# Design review: a minibinder against ribosomal protein uS9

The target was bacterial uS9, a protein of the small ribosomal subunit. Its site combined a hydrophobic helical patch, a glycine-rich helix start and several arginine and lysine side chains.

Target sequence: MKYYGTGRRKSAVAKVWLVPGQGKITINKKDASDYFGRKVLEVLIQQPFEQTETLGKYDVIAQVSGGGISGQAGAVRHGIARALLEVDTEFRIPLKRAGFLTRDPRVKERRKYGLKKARKAPQFSKR

Starting binder, 64 residues: PTEEEKEQVRTVDEMASMVERMMDRVVEVAEKADGAKAMELIRVWNRLYMLQGDLELWVYENAQ

Predicted structure:
Amino acid sequence: MKYYGTGRRKSAVAKVWLVPGQGKITINKKDASDYFGRKVLEVLIQQPFEQTETLGKYDVIAQVSGGGISGQAGAVRHGIARALLEVDTEFRIPLKRAGFLTRDPRVKERRKYGLKKARKAPQFSKR
Amino acid sequence: PTEEEKEQVRTVDEMASMVERMMDRVVEVAEKADGAKAMELIRVWNRLYMLQGDLELWVYENAQ
């Protein structure tokens, strides 16, 4: 069974799948250590598992693109956190308290802004 | 949006990119630090992460 989540940070987008396993993290077909080359980023992306006490219980398969290395790490962490909500909705509390479910501002604020209303004025200039 | 508003959005978007570069630099320092200092820098990285999110929200709200 696979649990799926997407994550975003600025230009970075991550698609994340969790499968029961032993904690192996694969990003863009590479081991996370080879992909990021930074131990700190490996620590950062695993923090959601620490907060839910599921470290070592799931393998991560992620596809990430865009942004820089910190943005991609942030996107992957966000995607892992959202995929964990599919595993167990009770994980929402510790993940939210730790700040790992920081919502994609674009999704959250899109409805608030009423962008279609703001663009409801006809295009008044073509050139 | 006006041309002035478009310029403001580009400027704040550049600020968000600058924050991301700061986060990358934090990672470089933390990678070389001992465990306790590295963990302090991870906390700094997380604060920058939240700041970047605030800038991204502003850009989104004012770009469309």
């Amino acid at each position: 069974m696979k649990y799926y989540g997407t994550g975003r940070r600025k230009s970075a987008v991550a698609k994340v799948w969790l499968v029961p396993g032993q904690g192996k993290i694969t990003i863009n077909k590479k081991d996370a250590s080879d992909y990021f080359g930074r131990k700190v980023l490996e620590v950062l992306i695993q923090q959601p598992f620490e907060q839910t006490e599921t470290l070592g219980k799931y393998d991560v398969i992620a596809q990430v693109s865009g942004g820089g290395i910190s943005g991609q790490a942030g996107a992957v962490r966000h995607g892992i956190a959202r995929a964990l909500l599919e595993v167990d909705t009770e994980f929402r509390i510790p993940l939210k308290r730790a700040g790992f479910l920081t919502r994609d501002p674009r999704v959250k604020e899109r409805r608030k802004y009423g962008l279609k209303k703001a663009r409801k004025a006809p295009q008044f200039s073509k050139r | 949006p006006t041309e002035e508003e478009k310029e403001q959005v580009r400027t704040v978007d550049e600020m968000a990119s600058m924050v991301e570069r700061m986060m990358d630099r934090v990672v470089e320092v933390a990678e070389k630090a001992d465990g306790a200092k590295a963990m302090e820098l991870i906390r700094v990285w997380n604060r920058l992460y939240m700041l970047q999110g605030d800038l991204e929200l502003w850009v989104y709200e004012n770009a469309q």

In the starting complex, the binder's two helices lay across the target's patch at V40, L41, V43 and L44, the helix start around S70, and the basic pair R9 and K10. Every structure and every effect on binding described here was computed, not measured. Each variant was made from, and compared with, the best design up to that point, called the template. Mutations always refer to the binder.

1. E56Y, in helix 2, was predicted to weaken binding. The glutamate had rested against target K10, and with tyrosine in its place the model could not position the binder reliably. A carboxylate suits the surroundings of a lysine even without a salt bridge, so the lost charge, the added bulk or both may have been responsible.

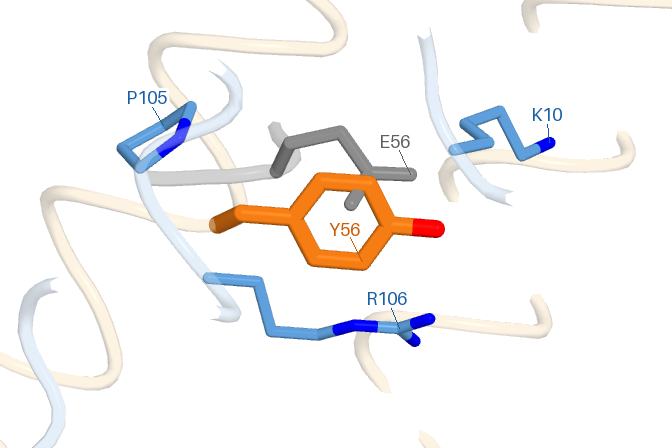
E56Y beside target K10, P105 and R106, with the old side chain in gray, the new one in orange and target residues in blue. Dashes in these pictures mark polar contacts in a single prediction; the discussion ignores those that don't recur across predictions.

2. With E20I, in helix 1, predicted affinity was lower. E20 had hydrogen-bonded to the backbone of target G71, near the start of a helix, where exposed amide groups welcome an acceptor. The variant gave no dependable structure of the complex. Isoleucine cannot make that bond, and its branch close to the backbone may have prevented it from packing well enough to compensate.

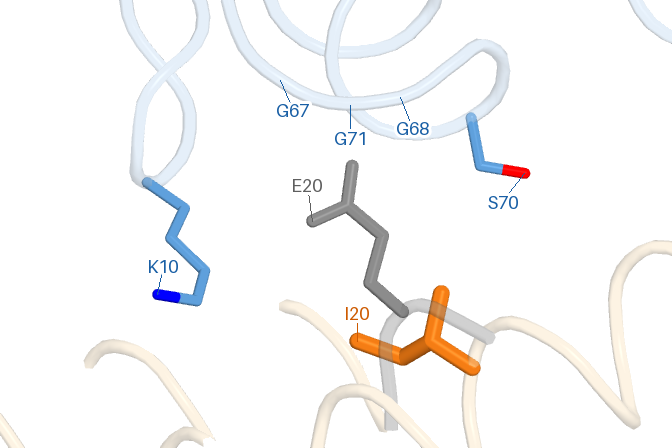
E20I laid onto the template's pose, near target K10, S70 and G71.

3. The E61L variant was less likely to bind, by the model. E61, near the end of helix 2, had only grazed target E109 and K112, and the leucine variant's placement was uncertain. Such marginal contacts did not explain the loss, though a hydrophobic side chain may have been a poor match for this charged edge.

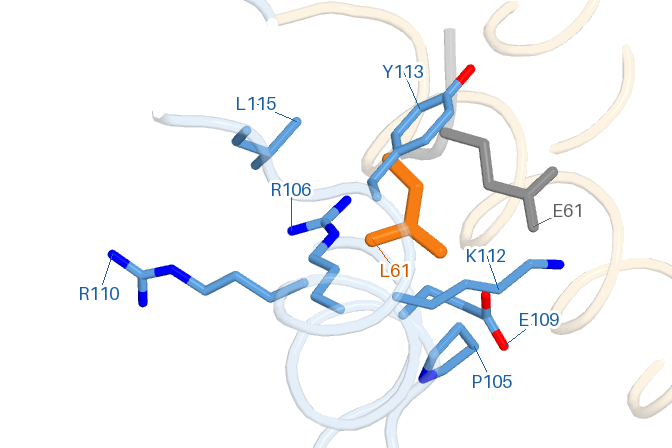
E61L overlaid on the template's pose, with target E109 and K112.

4. Y49F, in helix 2, was predicted to destabilize the complex. Y49 had hydrogen-bonded to target R9 through both its backbone and its side chain, while lying against R9 and G74. Phenylalanine keeps the ring and lacks only the hydroxyl, yet the model no longer settled on a binding arrangement. This suggested that the hydroxyl's polar contact mattered.

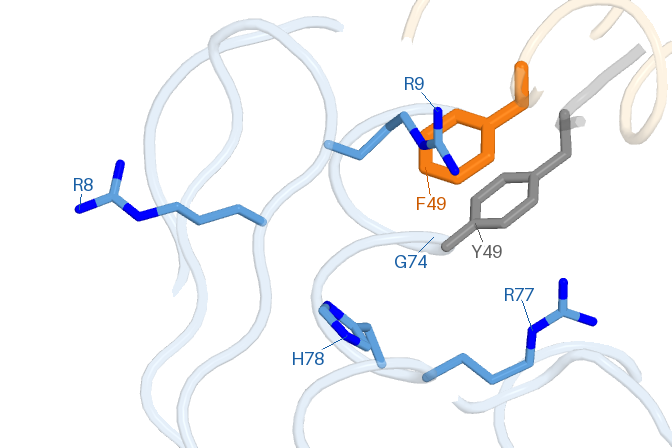
Y49F on the template's pose, among target R9, G74, R77 and H78.

5. The E56F variant was predicted to bind more weakly. It removed the glutamate that lay against target K10 and, like the tyrosine variant, yielded no trustworthy complex. An aromatic ring had now fared poorly here with or without a hydroxyl, consistent with a preference for a flexible, acidic side chain beside the lysine.

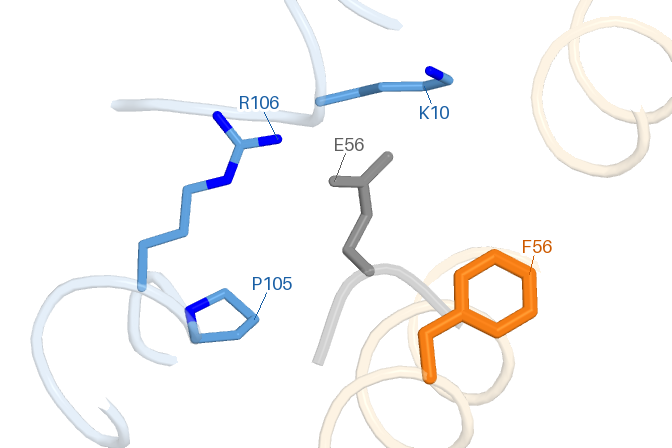
E56F superimposed on the template's pose, beside target K10, P105 and R106.

6. N46L, in helix 2, left predicted affinity about the same. The asparagine's hydrogen bond to target R77 gave way to leucine packing against target L44 and Q47, and the binder shifted. Binder E31 gained a salt bridge to target R38, while binder W45 and Y49 met target V40 and L44, respectively. In exchange, binder D13 lost its salt bridge to target K10, and binder E20 and D24 lost hydrogen bonds to target G71 and S70. Gains and losses apparently cancelled, and the starting design remained the template.

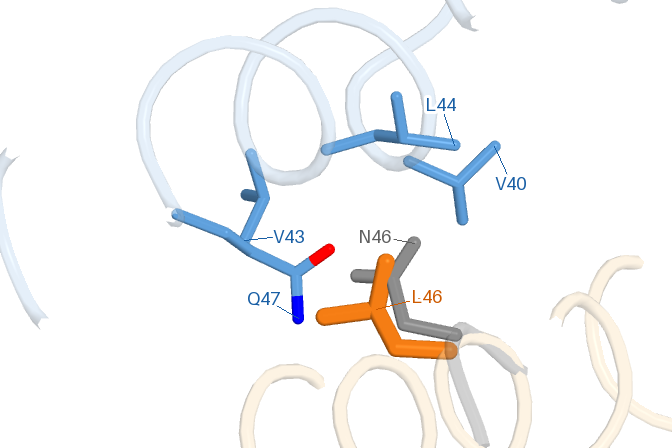
N46L near target V40, V43, L44 and Q47, with the old binder laid onto the new pose.

7. L57Q, late in helix 2, was predicted to strengthen binding greatly, and this variant became the template. The leucine had packed against target P105, whereas the glutamine only brushed P105 and K108. The contacts alone did not account for so large a gain. Possibly a polar amide suited this charged, exposed stretch of the target better than a leucine that needed burial.

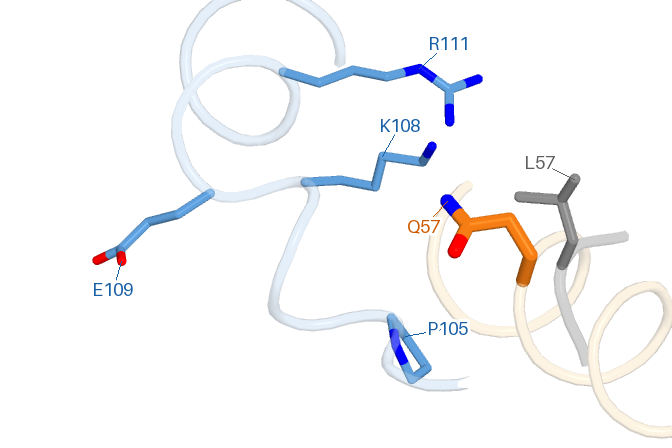
L57Q with target P105, K108, E109 and R111.

8. S17T, in helix 1, made no appreciable difference to predicted binding and was not kept. Serine and threonine each hydrogen-bonded to target K10. The hydroxyl was preserved, and the extra methyl group appeared neither to help nor to interfere.

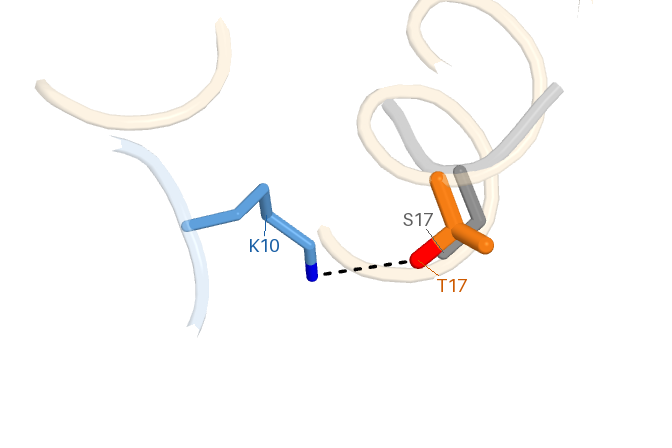
S17T next to target K10.

9. The E61Q variant was predicted to bind about as tightly as the template, which stayed in place. E61 had no persistent target contact in this template. The glutamine lightly touched target V107 and R111, and neighbouring binder Y60 came to rest on target R106. The charge at position 61 thus seemed dispensable when the side chain stayed polar, although the earlier leucine had been tried on a different template.

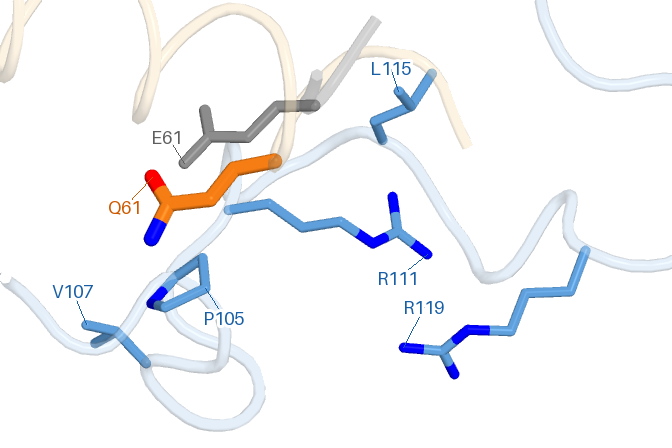
E61Q near target P105, V107 and R111.

10. Predicted affinity was higher with M50R, in helix 2, and the mutation was carried forward alongside L57Q. The methionine had lain against target G99, but the arginine found no lasting partner. The binder also shifted, and its Y60 lost contact with target P105. No new interaction explained the improvement. As at position 57, a polar residue may simply have been better suited to a partly exposed edge.

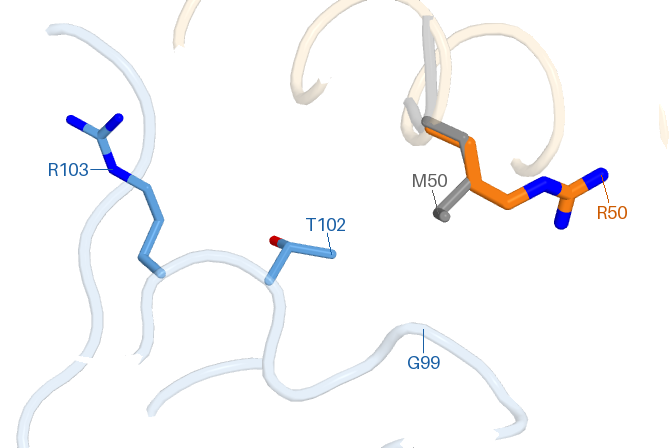
M50R with target G99, T102 and R103.

11. Y60E, near the end of helix 2, left the predicted stability of the complex essentially unchanged and was not adopted. The tyrosine had only skimmed target K108. The glutamate packed against that lysine and formed a salt bridge with target R103, while binder E56 gained one with target R9. Exposed ion pairs often barely repay the cost of shedding water, which may be why these brought no net benefit.

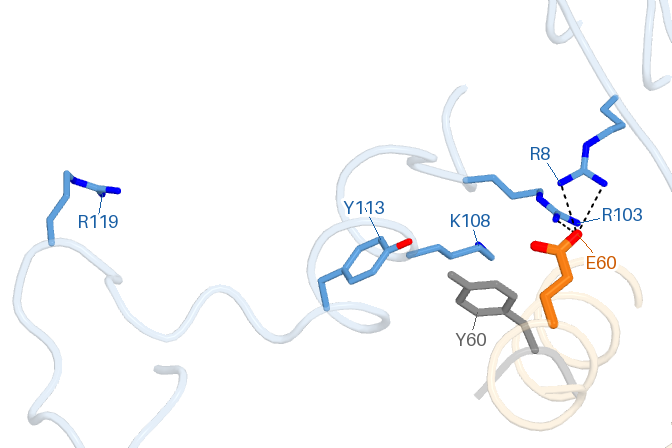
Y60E among target R8, R103 and K108.

12. The E20L variant was predicted to bind more tightly and became the template, retaining M50R and L57Q. The hydrogen bond to the backbone of target G71 was replaced by leucine packing against target K10 and S70. Binder D24 also gained contact with target I69 and a hydrogen bond from its own backbone to target S70. Leucine branches farther from the backbone than isoleucine and is more at home in a helix, which could explain the contrast with E20I. The template had changed in between, however, so shape was not the only difference.

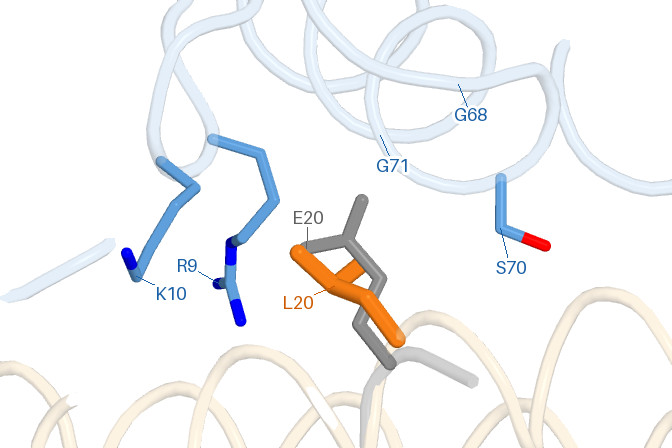
E20L beside target K10, G68, S70 and G71.

13. Y49V was predicted to weaken binding severely. The tyrosine had hydrogen-bonded to target R9 and covered R9 and G74, and with valine the model found no reliable way to seat the binder. A short, branched side chain has no hydroxyl to offer and probably could not reach the surface left open by the target's glycine.

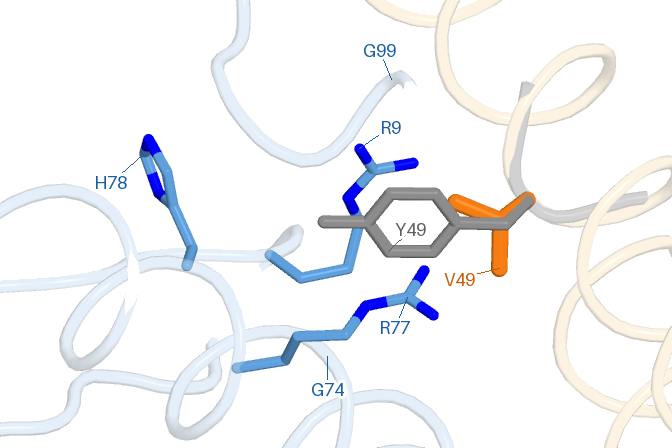
Y49V laid onto the template's pose, with target R9, G74 and R77.

14. With E31F, in helix 1, the design was far less likely to bind, by the model. E31 had lain along target R38 and K39 and hydrogen-bonded to the backbone of K39 and V40. The variant had no credible bound arrangement. A carboxylate is well suited to capping the free amide groups at a helix start, particularly among basic residues, and phenylalanine's inability to do so was a plausible cause.

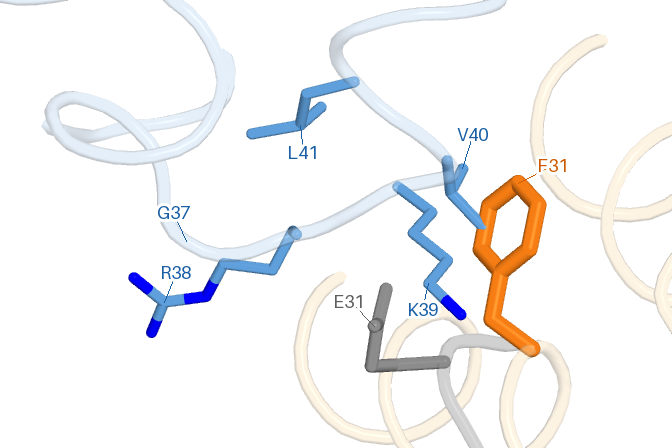
E31F on the template's pose, facing target R38, K39 and V40.

15. Y49W lowered predicted affinity. Tryptophan kept the packing against target R9 and G74 and the hydrogen bond from the binder's backbone to R9, but lost the side-chain bond to that arginine. New contacts from binder V27 to target I69 and from binder Q52 to target R9 did not make up the difference. Together with Y49F and Y49V, this pointed to a need for tyrosine's particular combination of ring and hydroxyl.

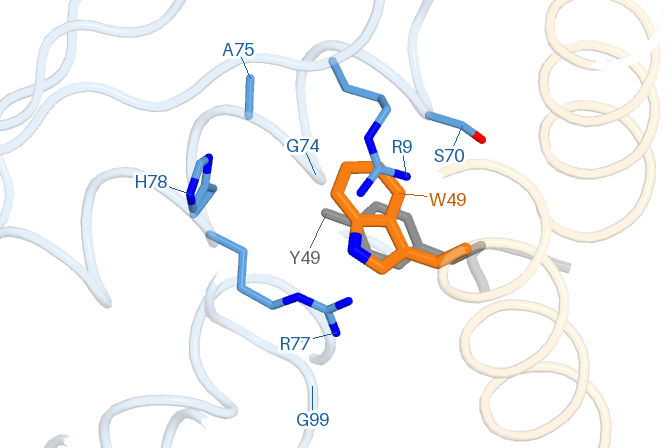
Y49W among target R9, S70, G74 and H78.

16. A30L, in helix 1, was predicted to destabilize the complex markedly. The alanine's methyl group had sat against target V40, and with leucine the binder could not be placed with any certainty. Although a larger hydrophobic residue matches valine chemically, the fit here was probably already too close to admit it.

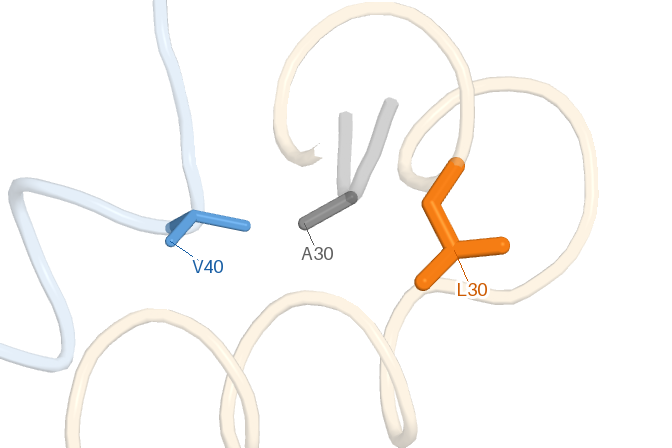
A30L overlaid on the template's pose, next to target V40.

17. The D24L variant was predicted to bind much more weakly. D24, in helix 1, had touched target I69 and hydrogen-bonded to both the backbone and the side chain of target S70. No dependable complex emerged with leucine, whose side chain cannot form such bonds. Replacing an acid with leucine had helped one helical turn away, at position 20, but here the short aspartate's polar network seemed to be needed.

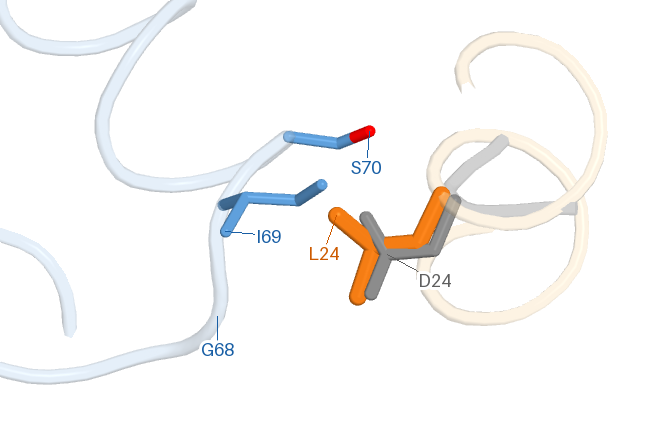
D24L superimposed on the template's pose, beside target G68, I69 and S70.

18. S17Y was predicted to weaken binding, so the template was unchanged. The serine's hydrogen bond to target K10 dwindled to a glancing contact, and binder E31 no longer packed against target K39. Since threonine had been tolerated, tyrosine probably carried its hydroxyl too far from the helix to meet the lysine.

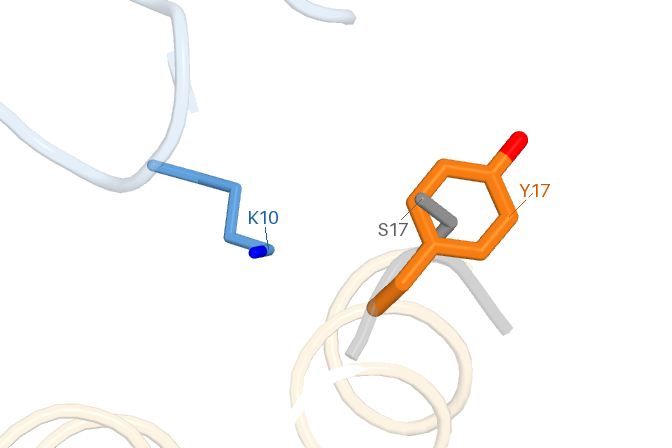
S17Y next to target K10.

The best design overall was variant 12, which carried E20L, M50R and L57Q. It was predicted to bind far more tightly than the starting design, and its interface was modelled with confidence.

Final binder sequence: PTEEEKEQVRTVDEMASMVLRMMDRVVEVAEKADGAKAMELIRVWNRLYRLQGDLEQWVYENAQ

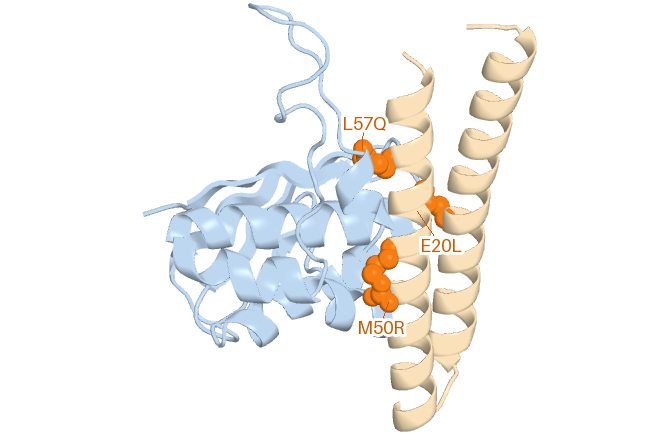
The whole final complex, with the target in pale blue, the binder in pale orange and the side chains that differ from the start as orange spheres.

Taken together, the predictions favored a binder with precisely placed polar anchors. These were an aspartate at position 24 for target S70, a glutamate at 31 for the backbone of target K39 and V40, and a tyrosine at 49 for target R9 and G74. Every replacement tried at those positions lowered predicted affinity. Around target K10, the model preferred a small hydroxyl residue at 17, leucine at 20 and glutamate at 56.

The target's hydrophobic patch was covered by binder V27, A30, I42 and W45, with binder M23 against target S70. Binder D13 paired with target K10, binder N46 bonded to target Q47 and R77, and binder Q52 bonded to target R9. Of these positions only 30 and 46 were varied, the first favoring alanine and the second tolerating leucine, so the roles of the others rested on the modelled structure alone.

At the edge of the interface, the predictions favored polar residues, arginine at 50 and glutamine at 57, even though they made little target contact, while added salt bridges from the end of helix 2 brought no clear gain. They argued against aromatic rings at 17, 31 and 56, leucine at 24, 30 and 61, and isoleucine at 20, with the caveat that the mutations at 56, E61L and E20I were tried only on the starting design.